User: The target is a thioredoxin family protein from Comamonas, possibly a single domain of it: MSMGTRPGTTLWQPITDCADLQTRLPSAPTALVLWGGTHCGVCQAIAPRLAAMAAEHFPQLPLLYVDCQATPAACAQYGVFTLPVLRLYVNGHSALEYARAFGVAQVQQEVAAVLARLAALED
The starting nanobody is: EVQLVESGGGLVQPGGSLRLSCAASGRTEGITQMGWFRQAPGKGRELVASIYIDGDDSYYPDSVEGRFTISRDNAKRMVYLQMNSLRAEDTAVYYCAAKVLLVGGSFEVYWGQGTQVTVSS

Structure prediction before any mutation:
């Protein structure tokens, strides 16, 4: 695949192996991870809205998707007890977590605040 | 610092029922969710039911929904899994798990030792 895509311009990158996730998260300065599943209607509804929001406001933020039916160990090992779960990781550590009810506007605002603080520290 | 002890596993015929119990002890004040996971031979550990300790909000994947019911007794620090209409594919080691929120928003997961459930004629 050449570049980002169209339907919000940022695609969720599927994680199909727990070991890949264990390697990628500590290596990435930031990453937004969505745990979902094939039969999770809420996941299917919110994922494209989150991707569109991230493409507009955080185009450099990697978006990783974990299907808990396809890779159940990646969900068990990361303490995912419900679907969906959304987390912002910073240098491999969970900085924000969303479960139960959450909205895209809330996520946008809180992610923006974390990324702004990180940018200030780099300067 | 949280200990979890499962009980209630065993051998059962297809269509039968079992009830698993999980007793939590130690420093349990931070537990926010408890759940049951299972691991069949050659497969990864997968969630089969979970419940928030502050209410009755529970979650089940499609493979067990309608057949399994999680419940809790906070006073006894117990969580139960009622398994009905058991099938051969439910054969697995069943693990109790507890998710503990830590100061600063991180979490830890504690696991029991597991209890074997075997569904066979």
């Amino acid at each position: 695949m050449s570049m980002g895509t169209r339907p919000g311009t940022t695609l969720w990158q599927p994680i199909t192996d727990c070991a890949d996730l264990q390697t990628r998260l500590p290596s990435a300065p930031t990453a937004l991870v969505l745990w979902g599943g094939t039969h999770c209607g809420v996941c299917q509804a919110i994922a494209p809205r989150l991707a569109a929001m991230a493409a507009e406001h955080f185009p450099q933020l990697p978006l990783l998707y974990v299907d808990c039916q396809a890779t159940p160990a990646a969900c068990a090992q990361y303490g995912v007890f419900t679907l969906p779960v959304l987390r912002l990781y910073v240098n491999g550590h969970s900085a924000l977590e969303y479960a139960r009810a959450f909205g895209v506007a809330q996520v946008q605002q809180e992610v923006a605040a974390v990324l702004a603080r990180l940018a200030a520290l780099e300067d | 610092e949280v200990q979890l002890v499962e009980s209630g596993g065993g051998l059962v015929q297809p269509g039968g029922s079992l009830r698993l119990s999980c007793a939590a002890s130690g420093r349990t004040e931070g537990i926010t969710q408890m759940g049951w996971f299972r691991q069949a031979p050659g497969k990864g550990r997968e969630l089969v039911a979970s419940i928030y300790i502050d209410g009755d909000d529970s979650y089940y994947p499609d493979s067990v929904e309608g057949r399994f019911t999680i419940s809790r007794d906070n006073a006894k620090r117990m969580v139960y899994l009622q398994m009905n209409s058991l099938r051969a594919e439910d054969t697995a080691v069943y693990y109790c798990a507890a998710k503990v929120l830590l100061v600063g928003g991180s979490f830890e997961v504690y696991w029991g030792q597991g209890t074997q459930v075997t569904v066979s004629s």
Where do they meet?

Reply: The site centres on the target's loop residue Phe81. Numbering each chain sequentially, the binder's Gln33, Phe37, Leu47, Ser50, Ala97, Lys99 and Val109 surround that ring. Its CDR2 loop meets the target's Thr82, Leu83 and Arg100. All structures and outcomes here are predictions, with no measured affinity behind them.

User: What happens with glycine 35 to glutamate, serine 50 to phenylalanine, aspartate 54 to leucine and valine 109 to threonine?

Reply: This step is predicted to be very harmful, leaving no reliable pose. Larger side chains at 35 and 50 may crowd the target's Phe81, and leucine cannot keep Asp54's salt bridge to its Arg100.

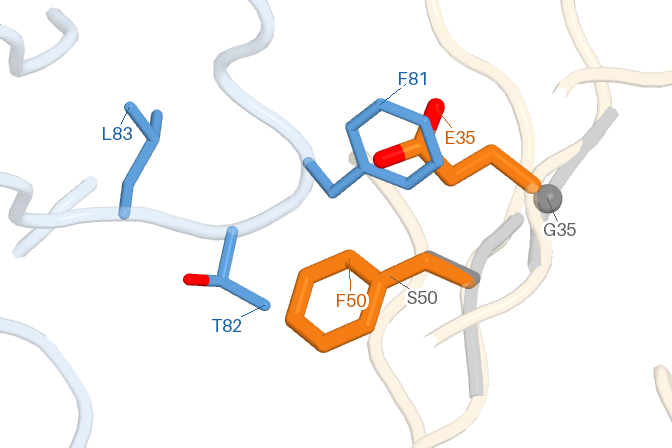
Serine 50 to phenylalanine and glycine 35 to glutamate, overlaid on the earlier pose near Phe81, with old side chains gray, new ones orange and target residues blue. Only one of the repeated predictions is pictured each time, with dashes for its possible hydrogen bonds; the description keeps to bonds found in a majority of the models.

User: And methionine 34 to valine, tyrosine 52 to phenylalanine, glycine 105 to arginine and valine 109 to threonine?

Reply: Together they are predicted to be helpful, and become the current lead. In CDR3, Gly105 had no steady contact. Arg105 lies against the target's Leu96 and Tyr98, pairs backbones with Glu97 and forms a salt bridge with Glu110. Phe52 adds contact with Thr82, while Val34 and Thr109 behave as their predecessors did. Arginine's long, charged side chain plausibly drives the gain, though it isn't tested alone.

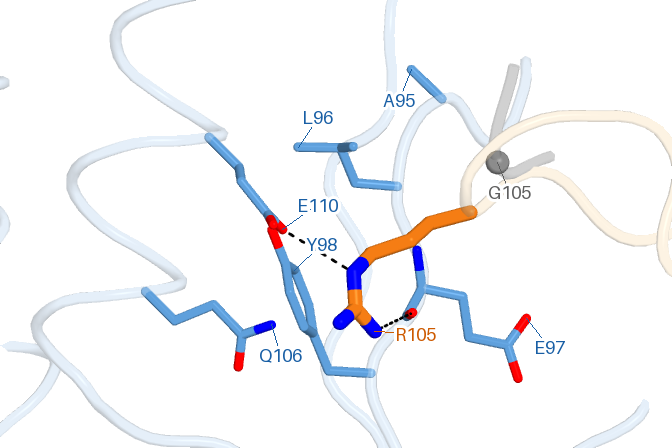
Glycine 105 to arginine near Leu96, Glu97, Tyr98 and Glu110, with the old binder overlaid on the new pose.

User: Serine 106 to leucine?

Reply: This swap is predicted to be helpful and joins the current lead. The CDR3 serine only grazed the target's Ser94, whereas leucine rests on Ala95, probably covering a small nonpolar patch.

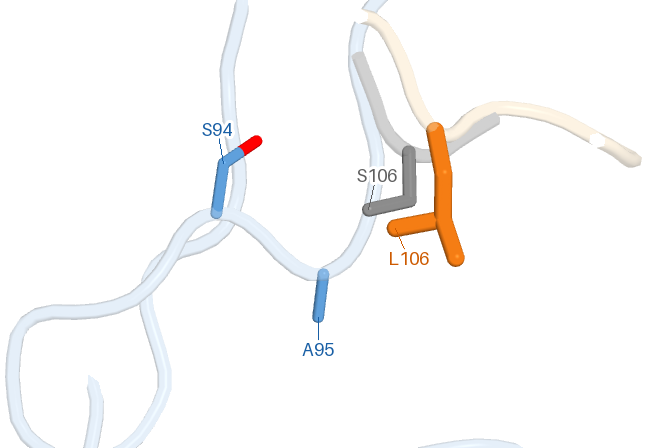
Serine 106 to leucine beside Ser94 and Ala95.

User: Glycine 35 to tyrosine, alanine 98 to lysine, arginine 105 to lysine and leucine 106 to isoleucine?

Reply: The set is predicted to be severely harmful, with no dependable pose. The swaps at 105 and 106 conserve charge and nonpolar character, so I suspect the added bulk at 35 and 98, both near the target's Phe81.

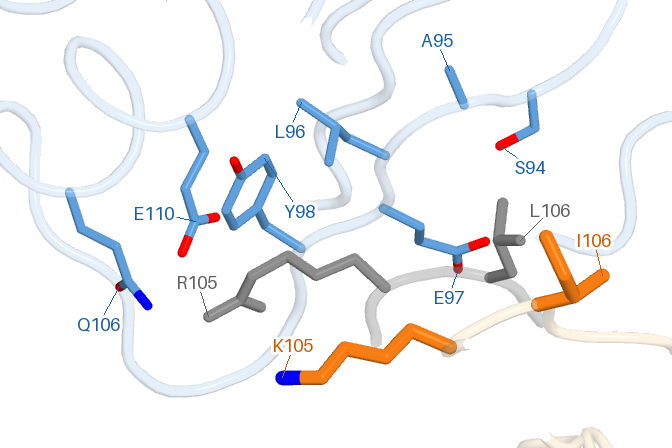
Arginine 105 to lysine and leucine 106 to isoleucine, overlaid on the earlier pose near Ala95, Glu97 and Glu110.

User: What about serine 50 to glutamate?

Reply: Even alone, it is predicted to be very harmful. Glutamate still touches the target's Phe81, but trades serine's hydrogen bond to that residue's backbone for one to Thr82's. The binder's Lys99 also loses its bond to Gly79. A long, charged side chain probably fits poorly beside the enclosed ring.

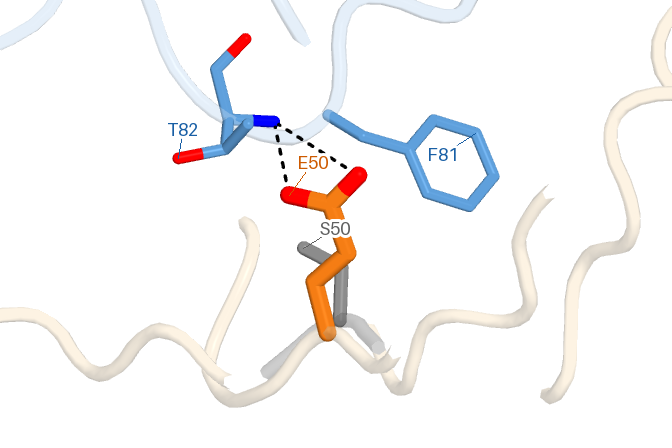
Serine 50 to glutamate beside Phe81 and Thr82.

User: Lysine 99 to arginine?

Reply: That is predicted to be harmless, making little difference, so the current lead keeps lysine. Arginine retains the packing on the target's Phe81 and the salt bridge to Glu97, still near the like-charged Arg87. It drops the hydrogen bond to Gly79's backbone, which therefore seems dispensable.

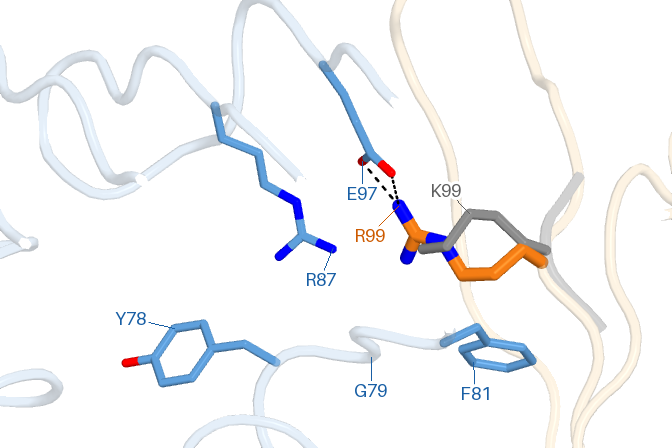
Lysine 99 to arginine near Gly79, Phe81, Arg87 and Glu97.

User: Phenylalanine 52 to tyrosine, aspartate 57 to glycine, alanine 98 to lysine and arginine 105 to threonine?

Reply: These are predicted to be strongly harmful. Thr105 replaces arginine's contacts with a hydrogen bond to the target's Ala95 backbone, and Leu106 leaves Ala95. Asp57's salt bridge to Arg100 goes, though the binder's Asp56 supplies one. Contacts at 52 and 98 hold steady, pointing toward the weakened CDR3 grip.

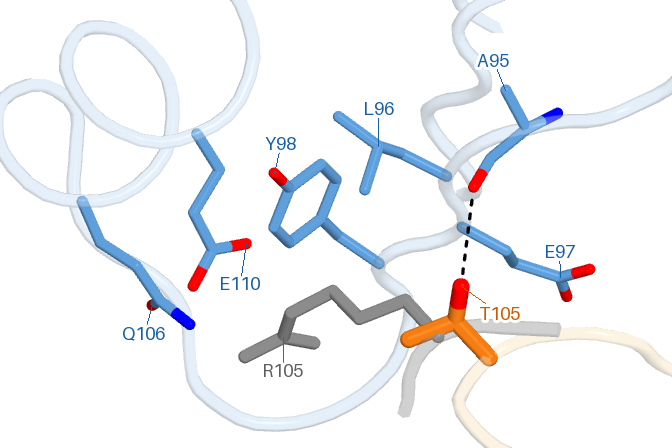
Arginine 105 to threonine near Ala95, Glu97 and Glu110.

User: Phenylalanine 52 to tryptophan, alanine 97 to leucine, leucine 106 to glutamine and phenylalanine 107 to tryptophan?

Reply: No trustworthy pose emerges from a step predicted to be very harmful. The binder's Ala97 already touched the target's Phe81, so leucine may not fit, and glutamine puts a polar group where leucine covered Ala95.

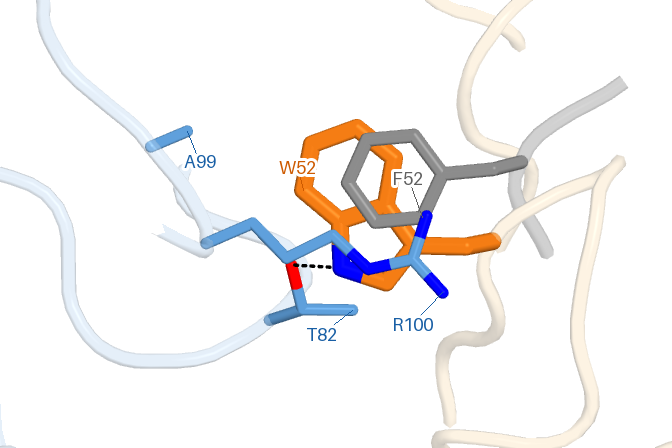
Phenylalanine 52 to tryptophan near Thr82 and Arg100.

User: Glutamine 33 to tyrosine, phenylalanine 52 to tryptophan, arginine 105 to valine and leucine 106 to tyrosine?

Reply: This combination is predicted to be badly harmful, and its placement is uncertain. Valine cannot bridge to the target's Glu110, and bulkier rings may crowd Phe81, Thr82 and Ala95.

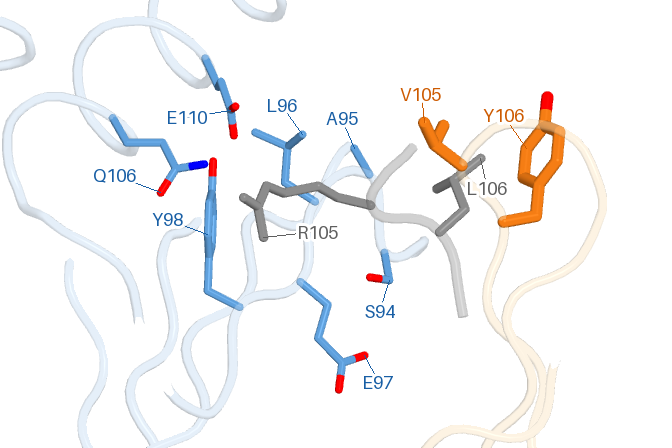
Arginine 105 to valine and leucine 106 to tyrosine, overlaid on the earlier pose near Ala95 and Glu110.

User: Glycine 35 to threonine, serine 50 to methionine, phenylalanine 52 to tyrosine and tyrosine 59 to serine?

Reply: They are predicted to be highly harmful, without a settled pose. Methionine lacks the hydroxyl that suits the target's Phe81 backbone, and serine removes the ring that covered Thr82 and Leu83.

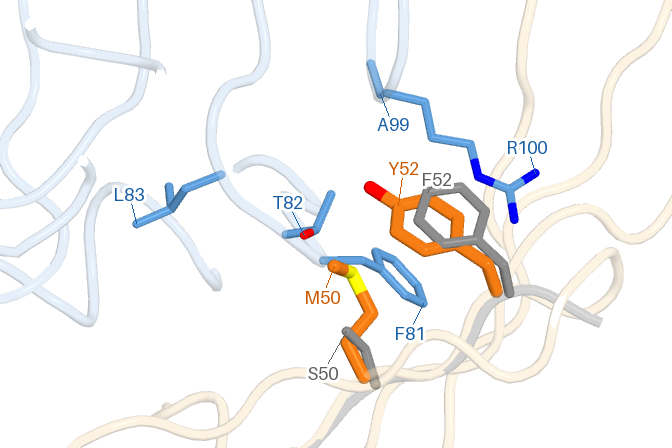
Phenylalanine 52 to tyrosine and serine 50 to methionine, overlaid on the earlier pose near Phe81, Thr82 and Arg100.

User: Glycine 35 to lysine, tyrosine 59 to methionine, arginine 105 to serine and phenylalanine 107 to leucine?

Reply: Again the step is predicted to be very harmful, with no reliable pose. Lysine may intrude beside the target's Phe81, while the other swaps remove the rings resting on Leu83 and Glu97 and the charge facing Glu110.

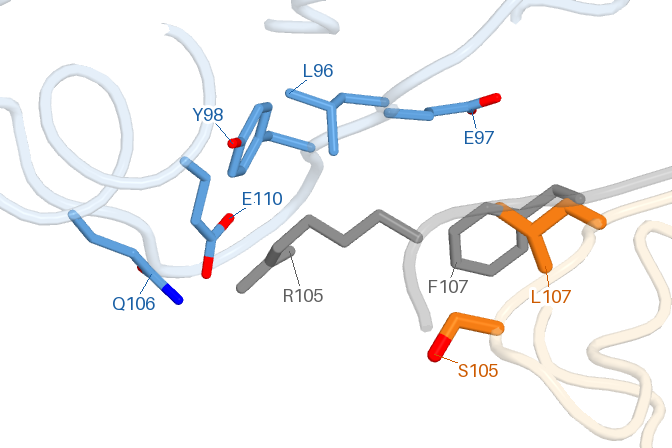
Arginine 105 to serine and phenylalanine 107 to leucine, overlaid on the earlier pose near Glu97 and Glu110.

User: Phenylalanine 52 to leucine, glycine 55 to lysine, alanine 97 to histidine and threonine 109 to arginine?

Reply: The group is predicted to be severely harmful and finds no convincing placement. His97 and Arg109 replace compact neighbours of the target's Phe81, and Lys55 may be repelled by its Arg100.

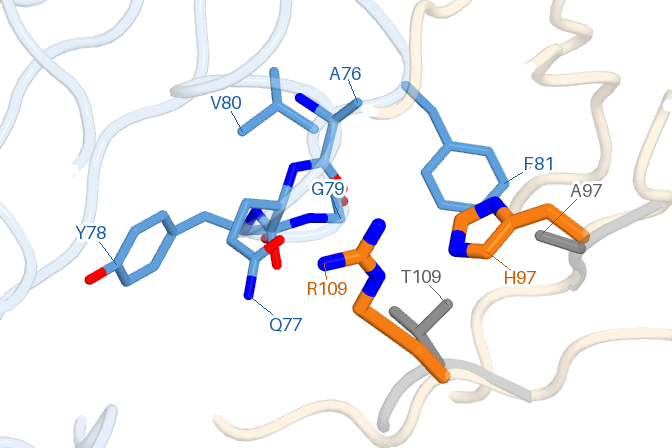
Threonine 109 to arginine and alanine 97 to histidine, overlaid on the earlier pose near Gly79, Val80 and Phe81.

User: Phenylalanine 52 to glutamine, aspartate 54 to glycine, tyrosine 59 to phenylalanine and arginine 105 to serine?

Reply: This is predicted to be very harmful. Gln52 and Gly54 let go of the target's Arg100, Ser105 touches nothing steadily, and Leu106 slips off Ala95. Phe59 still covers Thr82 and Leu83, so the damage probably comes from the other swaps loosening both CDR2 and CDR3.

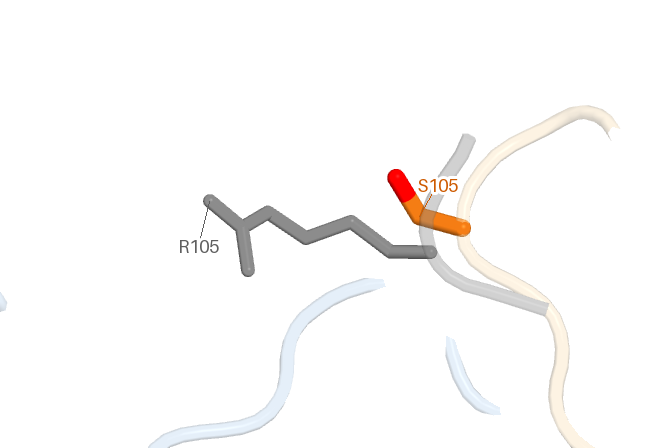
Arginine 105 to serine, with the old binder overlaid on the new pose and no target residue close enough to draw.

User: Glycine 35 to leucine, phenylalanine 52 to leucine, glycine 55 to glutamine and lysine 99 to tyrosine?

Reply: These too are predicted to be strongly harmful, leaving the pose unresolved. Tyrosine cannot keep the salt bridge to the target's Glu97, and Leu35 may crowd Phe81.

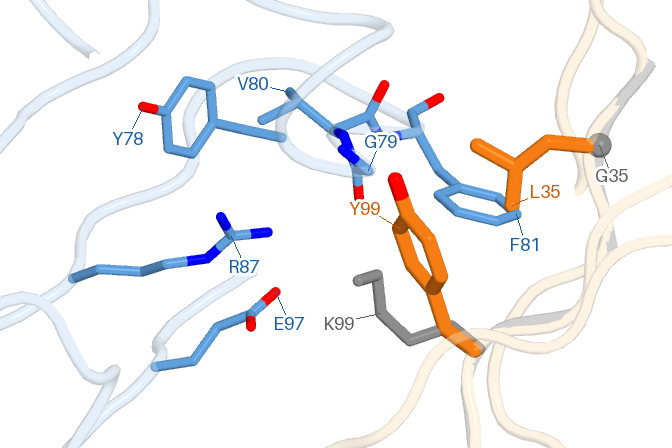
Lysine 99 to tyrosine and glycine 35 to leucine, overlaid on the earlier pose near Phe81 and Glu97.

User: Glycine 55 to aspartate, serine 58 to threonine, lysine 99 to arginine and glutamate 108 to aspartate?

Reply: The step is predicted to be helpful and becomes the current lead. Asp55 takes over from Asp54 in bridging to the target's Arg100. Positions 58 and 108 still make no steady contact, and Arg99 behaves as it did alone. A better-placed charge is possible, but the contacts don't clearly explain the gain.

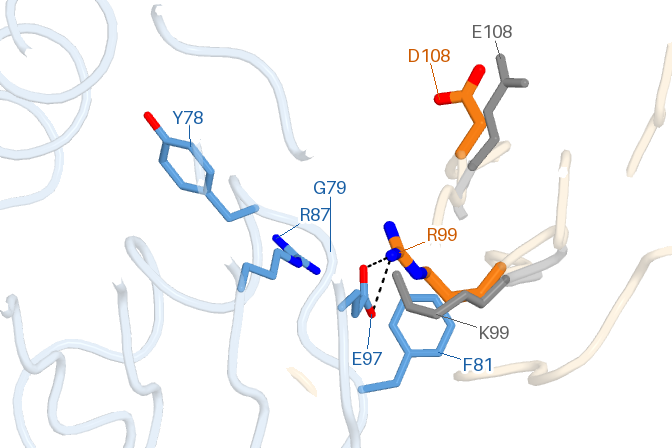
Lysine 99 to arginine and glutamate 108 to aspartate, with Phe81, Arg87 and Glu97 drawn.

User: Which design comes out best?

Reply: That last one, predicted to be far better than the start, with a confidently modelled interface: EVQLVESGGGLVQPGGSLRLSCAASGRTEGITQVGWFRQAPGKGRELVASIFIDDDDTYYPDSVEGRFTISRDNAKRMVYLQMNSLRAEDTAVYYCAARVLLVGRLFDTYWGQGTQVTVSS

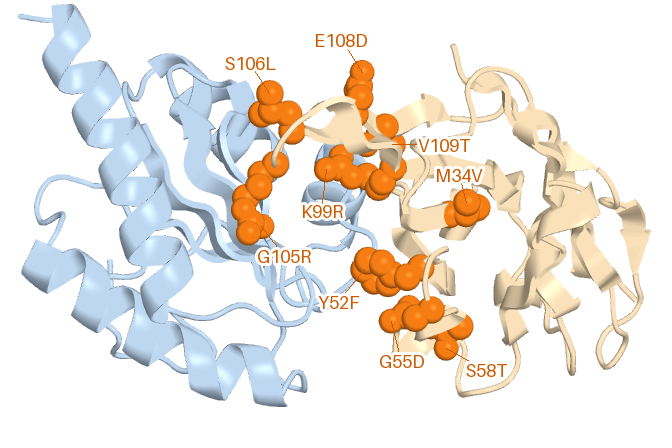
The final complex, target pale blue and binder pale orange, with side chains that differ from the start as orange spheres.

User: So what does this target want?

Reply: The predictions favor a snug pocket for its Phe81, with the binder's Phe37 and Leu47 as walls, Ser50 bonding to the backbone, and compact residues at 35, 97 and 109. In CDR2, they favor aromatic rings at 52 and 59 over the target's Thr82, and aspartates at 55 and 57 facing its Arg100. In CDR3, they favor lysine or arginine at 99 for the target's Glu97, Arg105 reaching Glu110, and Leu106 on Ala95.

They disfavor glutamate at 50, added bulk around Phe81 and short side chains at 105. Only the first is shown in isolation, while the others are inferred from combined swaps.